# Fitting a helical minibinder to a YkuS family protein

How can a rigid helix grip a surface made mostly of loops? This site on a YkuS family protein from Proteinivoraceae mixes greasy side chains with acidic ones and exposed backbone. A binder has to cover the nonpolar parts without stranding polar groups that would otherwise bond to water.

The target sequence: MRNIVAVEDGLTDVKQALENAGFKTVNLSQNVTNPVAVVVTGMDENFLGMQTVTNEVPVIDCRALTAEQVVEEVQRRIVH

The starting 77-residue minibinder: SPLPGESPEEEAARRRRMFMIYLQEILKMARENSLEDIAVVEAIIKAYEELLAKFPEQAQFTNWLINQYKAQLAELQ

Here is the predicted structure of the unmutated complex.
């Protein structure tokens, strides 16, 4: 079962919170394919949940979210 | 570059909005066309490369997208 979250470099608190919640994190710069989610910053807050073309991978912008809120959003997007 | 009278925070917000507008157009192109078409995938990659050049502050995300499409292209070839 995949539980890898790709996270933009420098989002240390987000990476720690995801790891505390049981996810494995990798830096987005490592070009991981098929992560369960991608976490970025500095995008428009209305961008939350954009699907990529390769798979329906959720993209979560953390600019307006706490690290705990990011974990909740990742969990919500993965679990149906 | 900043517009006349624009603060750094206002410039960053304008650039985020511009990035999102261009990104949404590329995503629309990808949704409206067959990704089994090599020419379509190549056009999408070129569009993202132009986006990368215009918005280096989004380089990590944009490069990740480019690499996903390059992997798709390699599978088609």
């Amino acid at each position: 079962m995949r539980n890898i979250v790709a996270v933009e470099d420098g989002l240390t608190d987000v990476k720690q919170a995801l790891e505390n919640a049981g996810f494995k994190t990798v830096n987005l710069s490592q070009n991981v394919t098929n992560p369960v989610a991608v976490v970025v910053t500095g995008m428009d807050e209305n961008f939350l949940g954009m699907q990529t073309v390769t798979n329906e991978v959720p993209v979560i912008d953390c600019r307006a979210l706490t690290a705990e809120q990011v974990v909740e959003e990742v969990q919500r997007r993965i679990v149906h | 570059s900043p517009l006349p009278g624009e603060s750094p925070e206002e410039e960053a917000a304008r650039r985020r909005r511009m990035f999102m507008i261009y990104l949404q157009e590329i995503l629309k192109m990808a949704r409206e066309n067959s990704l089994e078409d090599i020419a379509v995938v190549e056009a999408i990659i070129k569009a993202y490369e132009e986006l990368l050049a215009k918005f280096p502050e989004q380089a990590q995300f944009t490069n990740w997208l480019i690499n996903q499409y390059k992997a798709q292209l390699a599978e088609l070839q």

All structures and changes in binding came from a prediction model and its interface score, with nothing measured in the lab.

At the outset, the binder's first helix lay across target M43, F47 and M50, while its third reached from target E8 to V53. Each step altered the reference, meaning the best design up to that point. All substitutions were in the binder.

## Step 1: Q60Y

Q60Y was predicted to bind far more weakly. The binder's glutamine had rested against target E8 and D9 and hydrogen-bonded to the D9 backbone. A rigid tyrosine probably could not reproduce that bond, although the model found no reliable placement to confirm this. The starting design remained the reference.

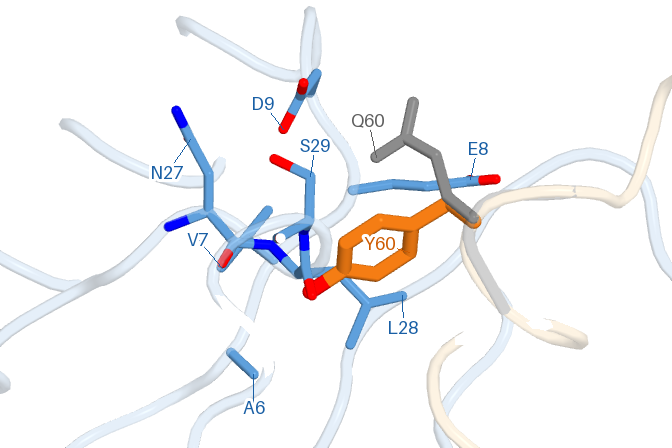
Q60Y overlaid on the earlier pose near target E8 and D9, with the old side chain gray, the new one orange and target residues blue. Each close-up shows one of several predicted models, with close polar atoms joined by dashes; the text counts only contacts that most of the models share.

## Step 2: W64T/Y69I

Predicted binding fell sharply with W64T/Y69I, and the pair was dropped. Binder W64 had nestled among target L28, N31, P35, V38 and T52 and bonded to the V32 backbone, while binder Y69 touched target V53. The variant's pose was uncertain. Threonine is much too small to fill a tryptophan's space, but either substitution could have contributed.

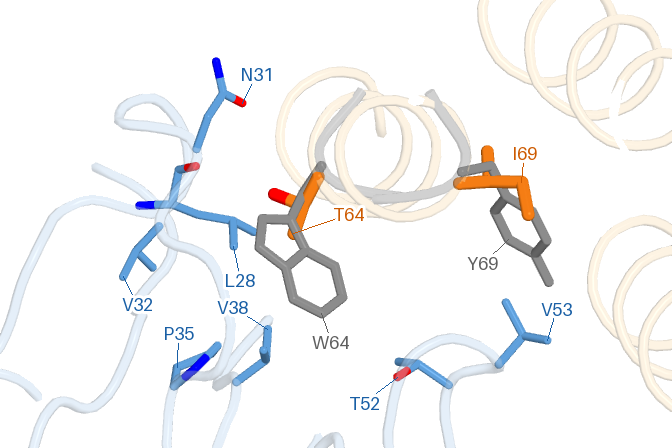
W64T/Y69I overlaid on the earlier pose, with target L28, V32, P35 and V53.

## Step 3: L35N/F61W/L65Y

L35N/F61W/L65Y was far inferior by the score and was set aside. Binder L35 had contacted target V53, binder F61 had met target V40, M43, M50 and V59, and binder L65 had leaned on target T52. Two larger rings may have crowded the interface, but without a trustworthy pose the cause stayed open.

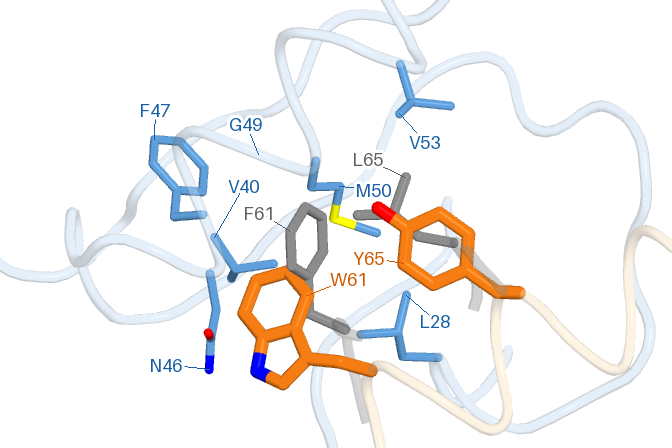
F61W and L65Y, with target V40, F47, M50 and V53.

## Step 4: W64M

With W64M, predicted binding was much weaker, and the model could not settle on a pose. Methionine is hydrophobic, yet it lacks tryptophan's broad face and the ring NH that can bond to the target's V32 backbone. Greasiness alone apparently did not suffice, so tryptophan stayed.

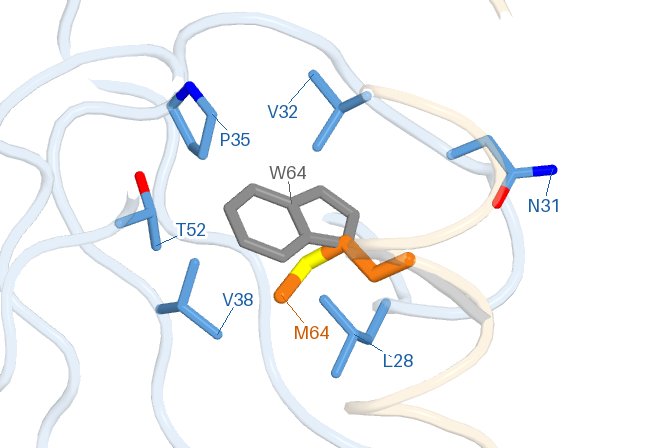
W64M overlaid on the earlier pose among target L28, N31, V32, P35 and V38.

## Step 5: L65K

L65K also scored far below the reference and was discarded. The binder's leucine had sat against target T52, whereas the lysine variant had no dependable placement. Partly burying a charge there was a plausible cost.

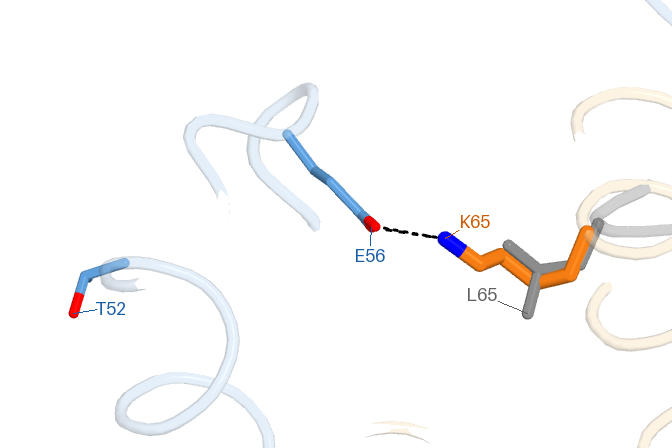
L65K beside target T52 and E56.

## Step 6: F61L

F61L was predicted to bind more tightly and became the reference. Leucine kept the contacts with target V40 and M50 but gave up M43 and V59. Elsewhere, binder L27 gained target F47, while binder L23 left target M50 and binder A30 left target V53. A smaller hydrophobic side chain may have let the helices settle more comfortably, despite touching less.

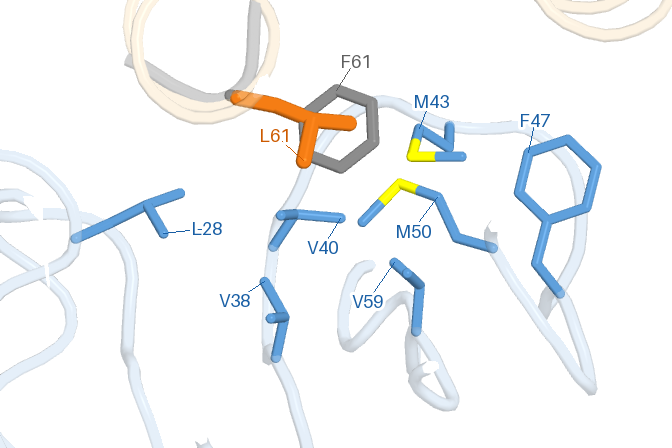
F61L among target V40, M43, M50 and V59.

## Step 7: L23W/Q60Y

L23W/Q60Y made predicted binding far weaker and was not kept. Binder L23 had been resting on target F47, and binder Q60 still bonded to the target's D9 backbone. The new pose was unreliable. Since Q60Y had already been costly alone, this step revealed little about the tryptophan.

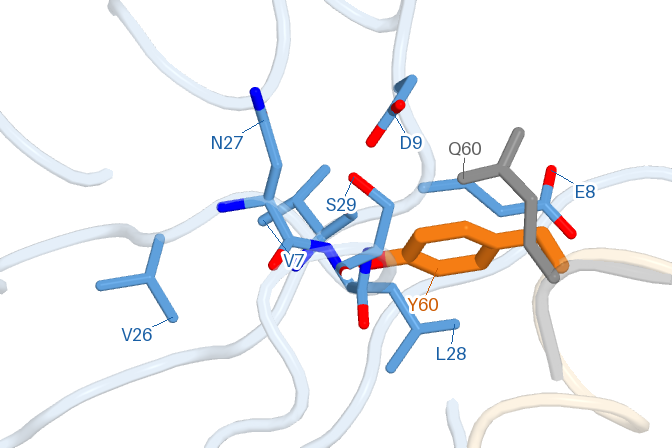
Q60Y overlaid on the earlier pose, near target E8, D9 and L28.

## Step 8: R31M/L61F

R31M/L61F was inferior by the score, leaving the reference unchanged. Binder R31 had lain against target Q51, but methionine only grazed target T52. The restored phenylalanine reached target V40, M43, F47 and V59, while binder R16 lost target M43 and R63. The result was consistent with step 6, though the methionine's share was unknown.

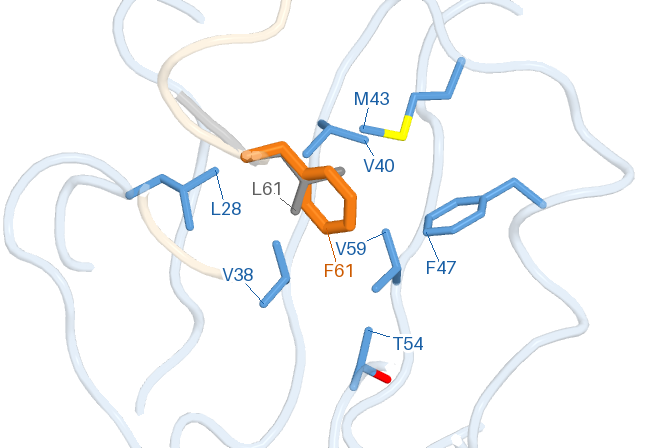
L61F with target V40, M43, F47 and V59.

## Step 9: Q24K/L27Q

Predicted binding became much stronger with Q24K/L27Q, the new reference. At binder position 24, a hydrogen bond to target E45 became a salt bridge. At binder position 27, glutamine preserved leucine's contacts with target F47, M50 and Q51 and added a hydrogen bond to the Q51 backbone.

Both substitutions suited the border of a greasy patch, where a side chain's carbon stem can pack while its tip finds a polar partner. Neither was tested alone, so the credit was shared.

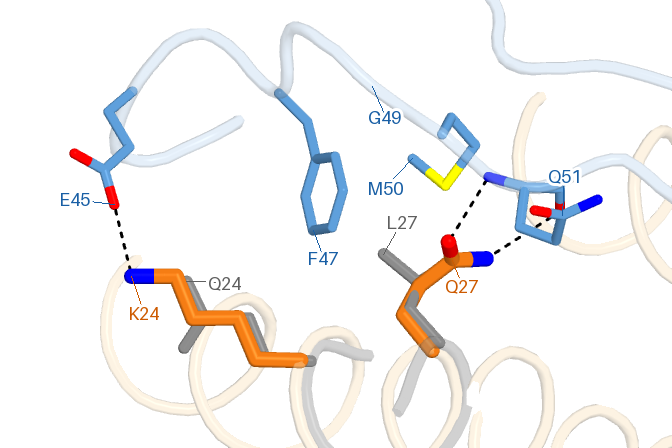
Q24K/L27Q alongside target E45, F47, M50 and Q51.

## Step 10: L35Q

L35Q was predicted to bind more weakly, so leucine stayed. It had packed against target V53, whereas glutamine merely brushed target Q51. Binder Q27 also lost its backbone hydrogen bond. A new salt bridge between binder R16 and target D44 apparently did not make up for these losses.

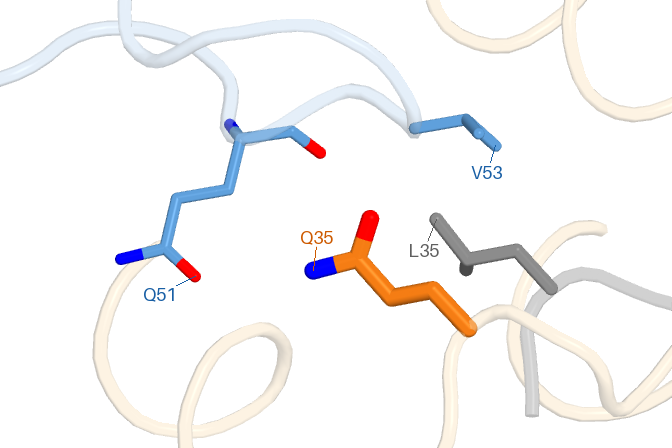
L35Q near target Q51 and V53.

## Step 11: K24G/Y48L/Q58R

By the score, K24G/Y48L/Q58R was far inferior, and none of it was carried forward. Glycine removed the salt bridge to target E45 and may have destabilized the binder's first helix. Binder position 48 had no persistent target contact before or after, and binder R58 kept glutamine's bond to the target's G42 backbone. The glycine was thus a likely, though unproven, cause.

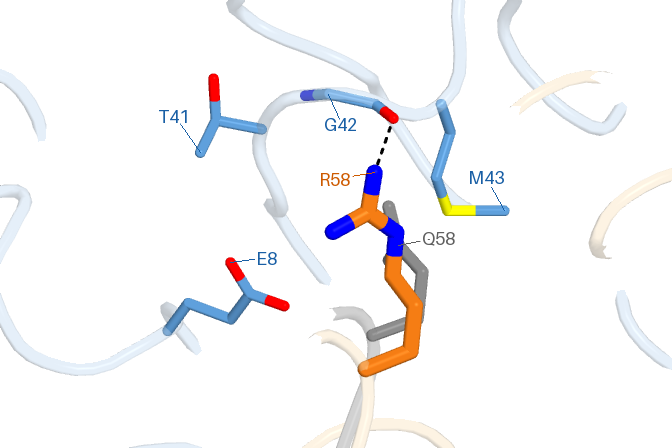
Q58R near target E8, T41, G42 and M43.

## Step 12: F19Y/L61A

F19Y/L61A weakened predicted binding greatly and was rejected. Binder F19 had covered target M43, and binder L61 at this point touched target V40 and V59. Alanine may have left a cavity, or tyrosine's hydroxyl may have lacked a partner. The pose was too uncertain to tell.

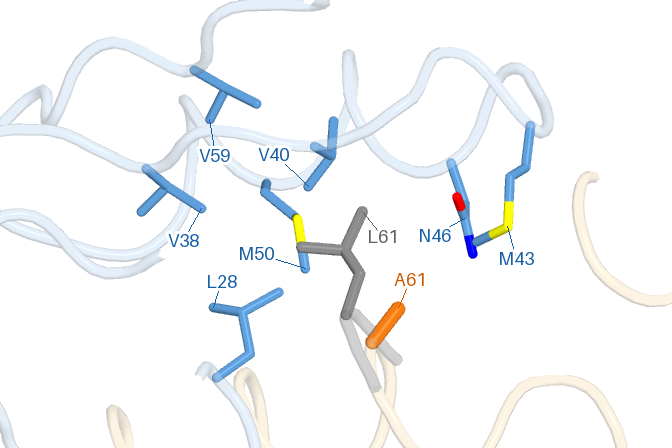
L61A among target V40, M43, M50 and V59.

## Step 13: L61F

On its own, L61F was predicted to bind more weakly, and leucine was retained. Phenylalanine added target L28, V38, M43 and M50 to leucine's V40 and V59, but binder Q27 lost target F47. As in step 6, more contact did not mean a better score, perhaps because the ring nudged its neighbors out of place.

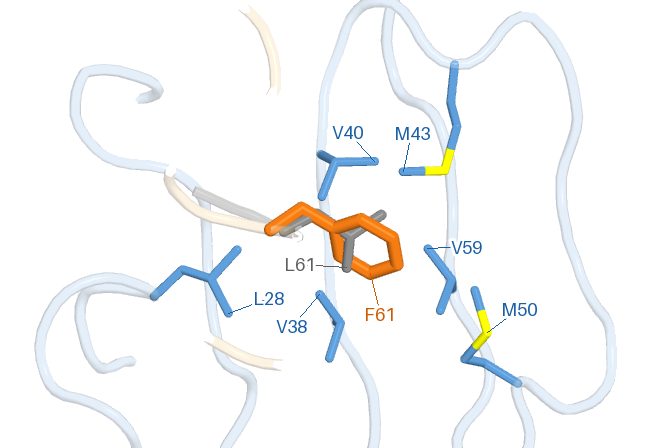
L61F surrounded by target L28, V38, V40, M43, M50 and V59.

## Step 14: Q58E

Predicted binding was far weaker for Q58E, which was dropped. The binder's glutamine had bonded to the target's G42 backbone, but glutamate held no lasting contact. Glutamine and arginine can both donate a hydrogen bond and a carboxylate cannot, which likely explained the lost bond. Nearby target E8 may also have repelled the new charge.

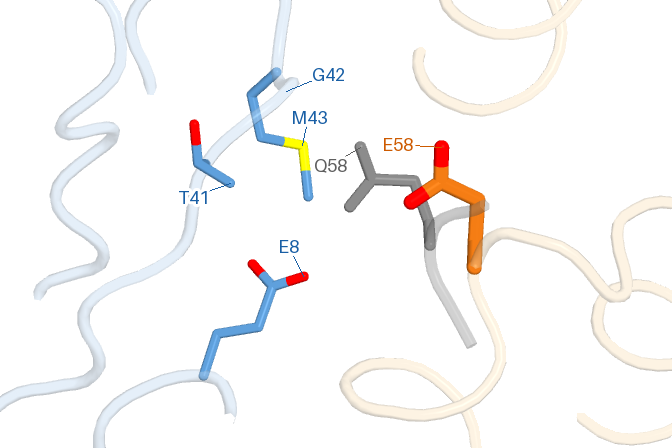
Q58E beside target E8, T41 and G42.

## Step 15: L23Y

L23Y proved far inferior by the score, and the reference stood. Leucine had packed against target F47 and M50, whereas tyrosine met target M43 and L48. Binder Q27 lost target F47, and binder R31 lost a bond to the target's G49 backbone. The larger ring seemed to disturb the fit along this whole loop.

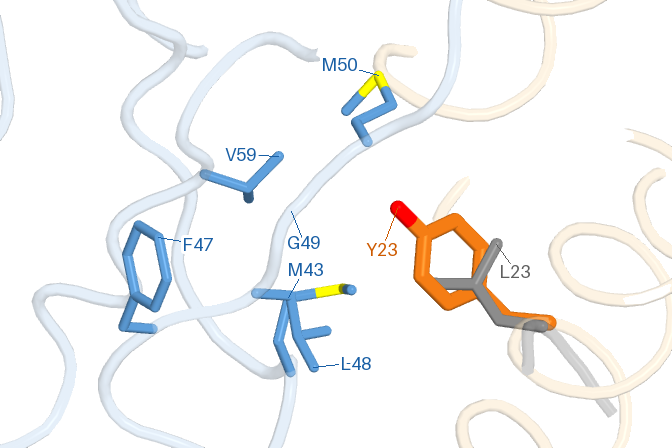
L23Y with target M43, F47, L48 and M50.

## Step 16: L35K/N67Y/Q72R

L35K/N67Y/Q72R was predicted to bind more tightly and became the reference. Each position kept its partner: binder K35 and R72 touched target V53, and binder Y67 touched target N31. Binder Q68 traded a hydrogen bond with target N31 for one with the V32 backbone, while binder R31 gained target Q51 but lost a salt bridge to target E56. These modest shifts did not clearly explain the gain or single out any substitution.

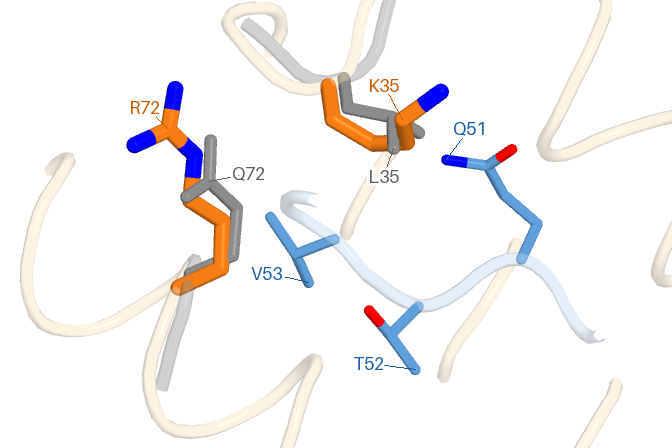
L35K and Q72R near target Q51, T52 and V53.

## The resulting design

The best design overall carried Q24K/L27Q/L35K/F61L/N67Y/Q72R. Its interface was modelled with confidence, and it was predicted to bind far more tightly than the start.

Its sequence: SPLPGESPEEEAARRRRMFMIYLKEIQKMARENSKEDIAVVEAIIKAYEELLAKFPEQAQLTNWLIYQYKARLAELQ

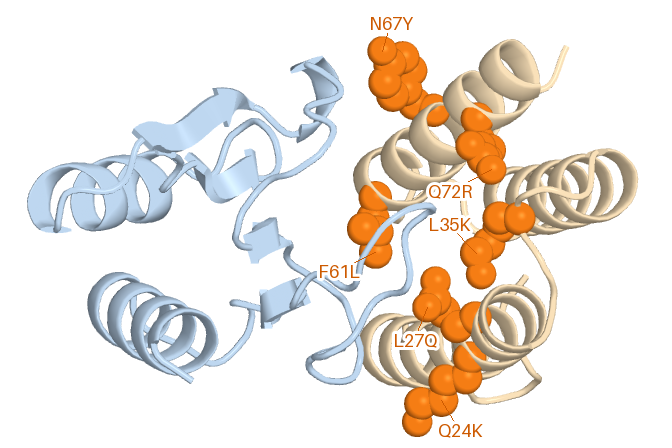
The final complex, with the target pale blue, the binder pale orange and side chains that differ from the start as orange spheres.

## What this target wants

The predictions favored a fitted hydrophobic center. On the binder, that meant tryptophan at 64 reaching the target's V32 backbone, leucine at 61 against target V40, and leucines at 23 and 65 near target M50. Binder F19 and M20 covered target M43 throughout the changes that were kept.

Around that center, they favored precise polar partners: binder Q58 for the target's G42 backbone, binder Q60 for its D9 backbone, and binder K24 and Q27, as a pair, for target E45 and the Q51 backbone. At binder position 35, the preferred designs had a side chain that stayed on target V53, either leucine or lysine.

The substitutions to avoid, by these predictions, were aromatic rings at binder positions 23, 60 and 61, smaller replacements for W64, lysine at 65, glutamate at 58 and glutamine at 35.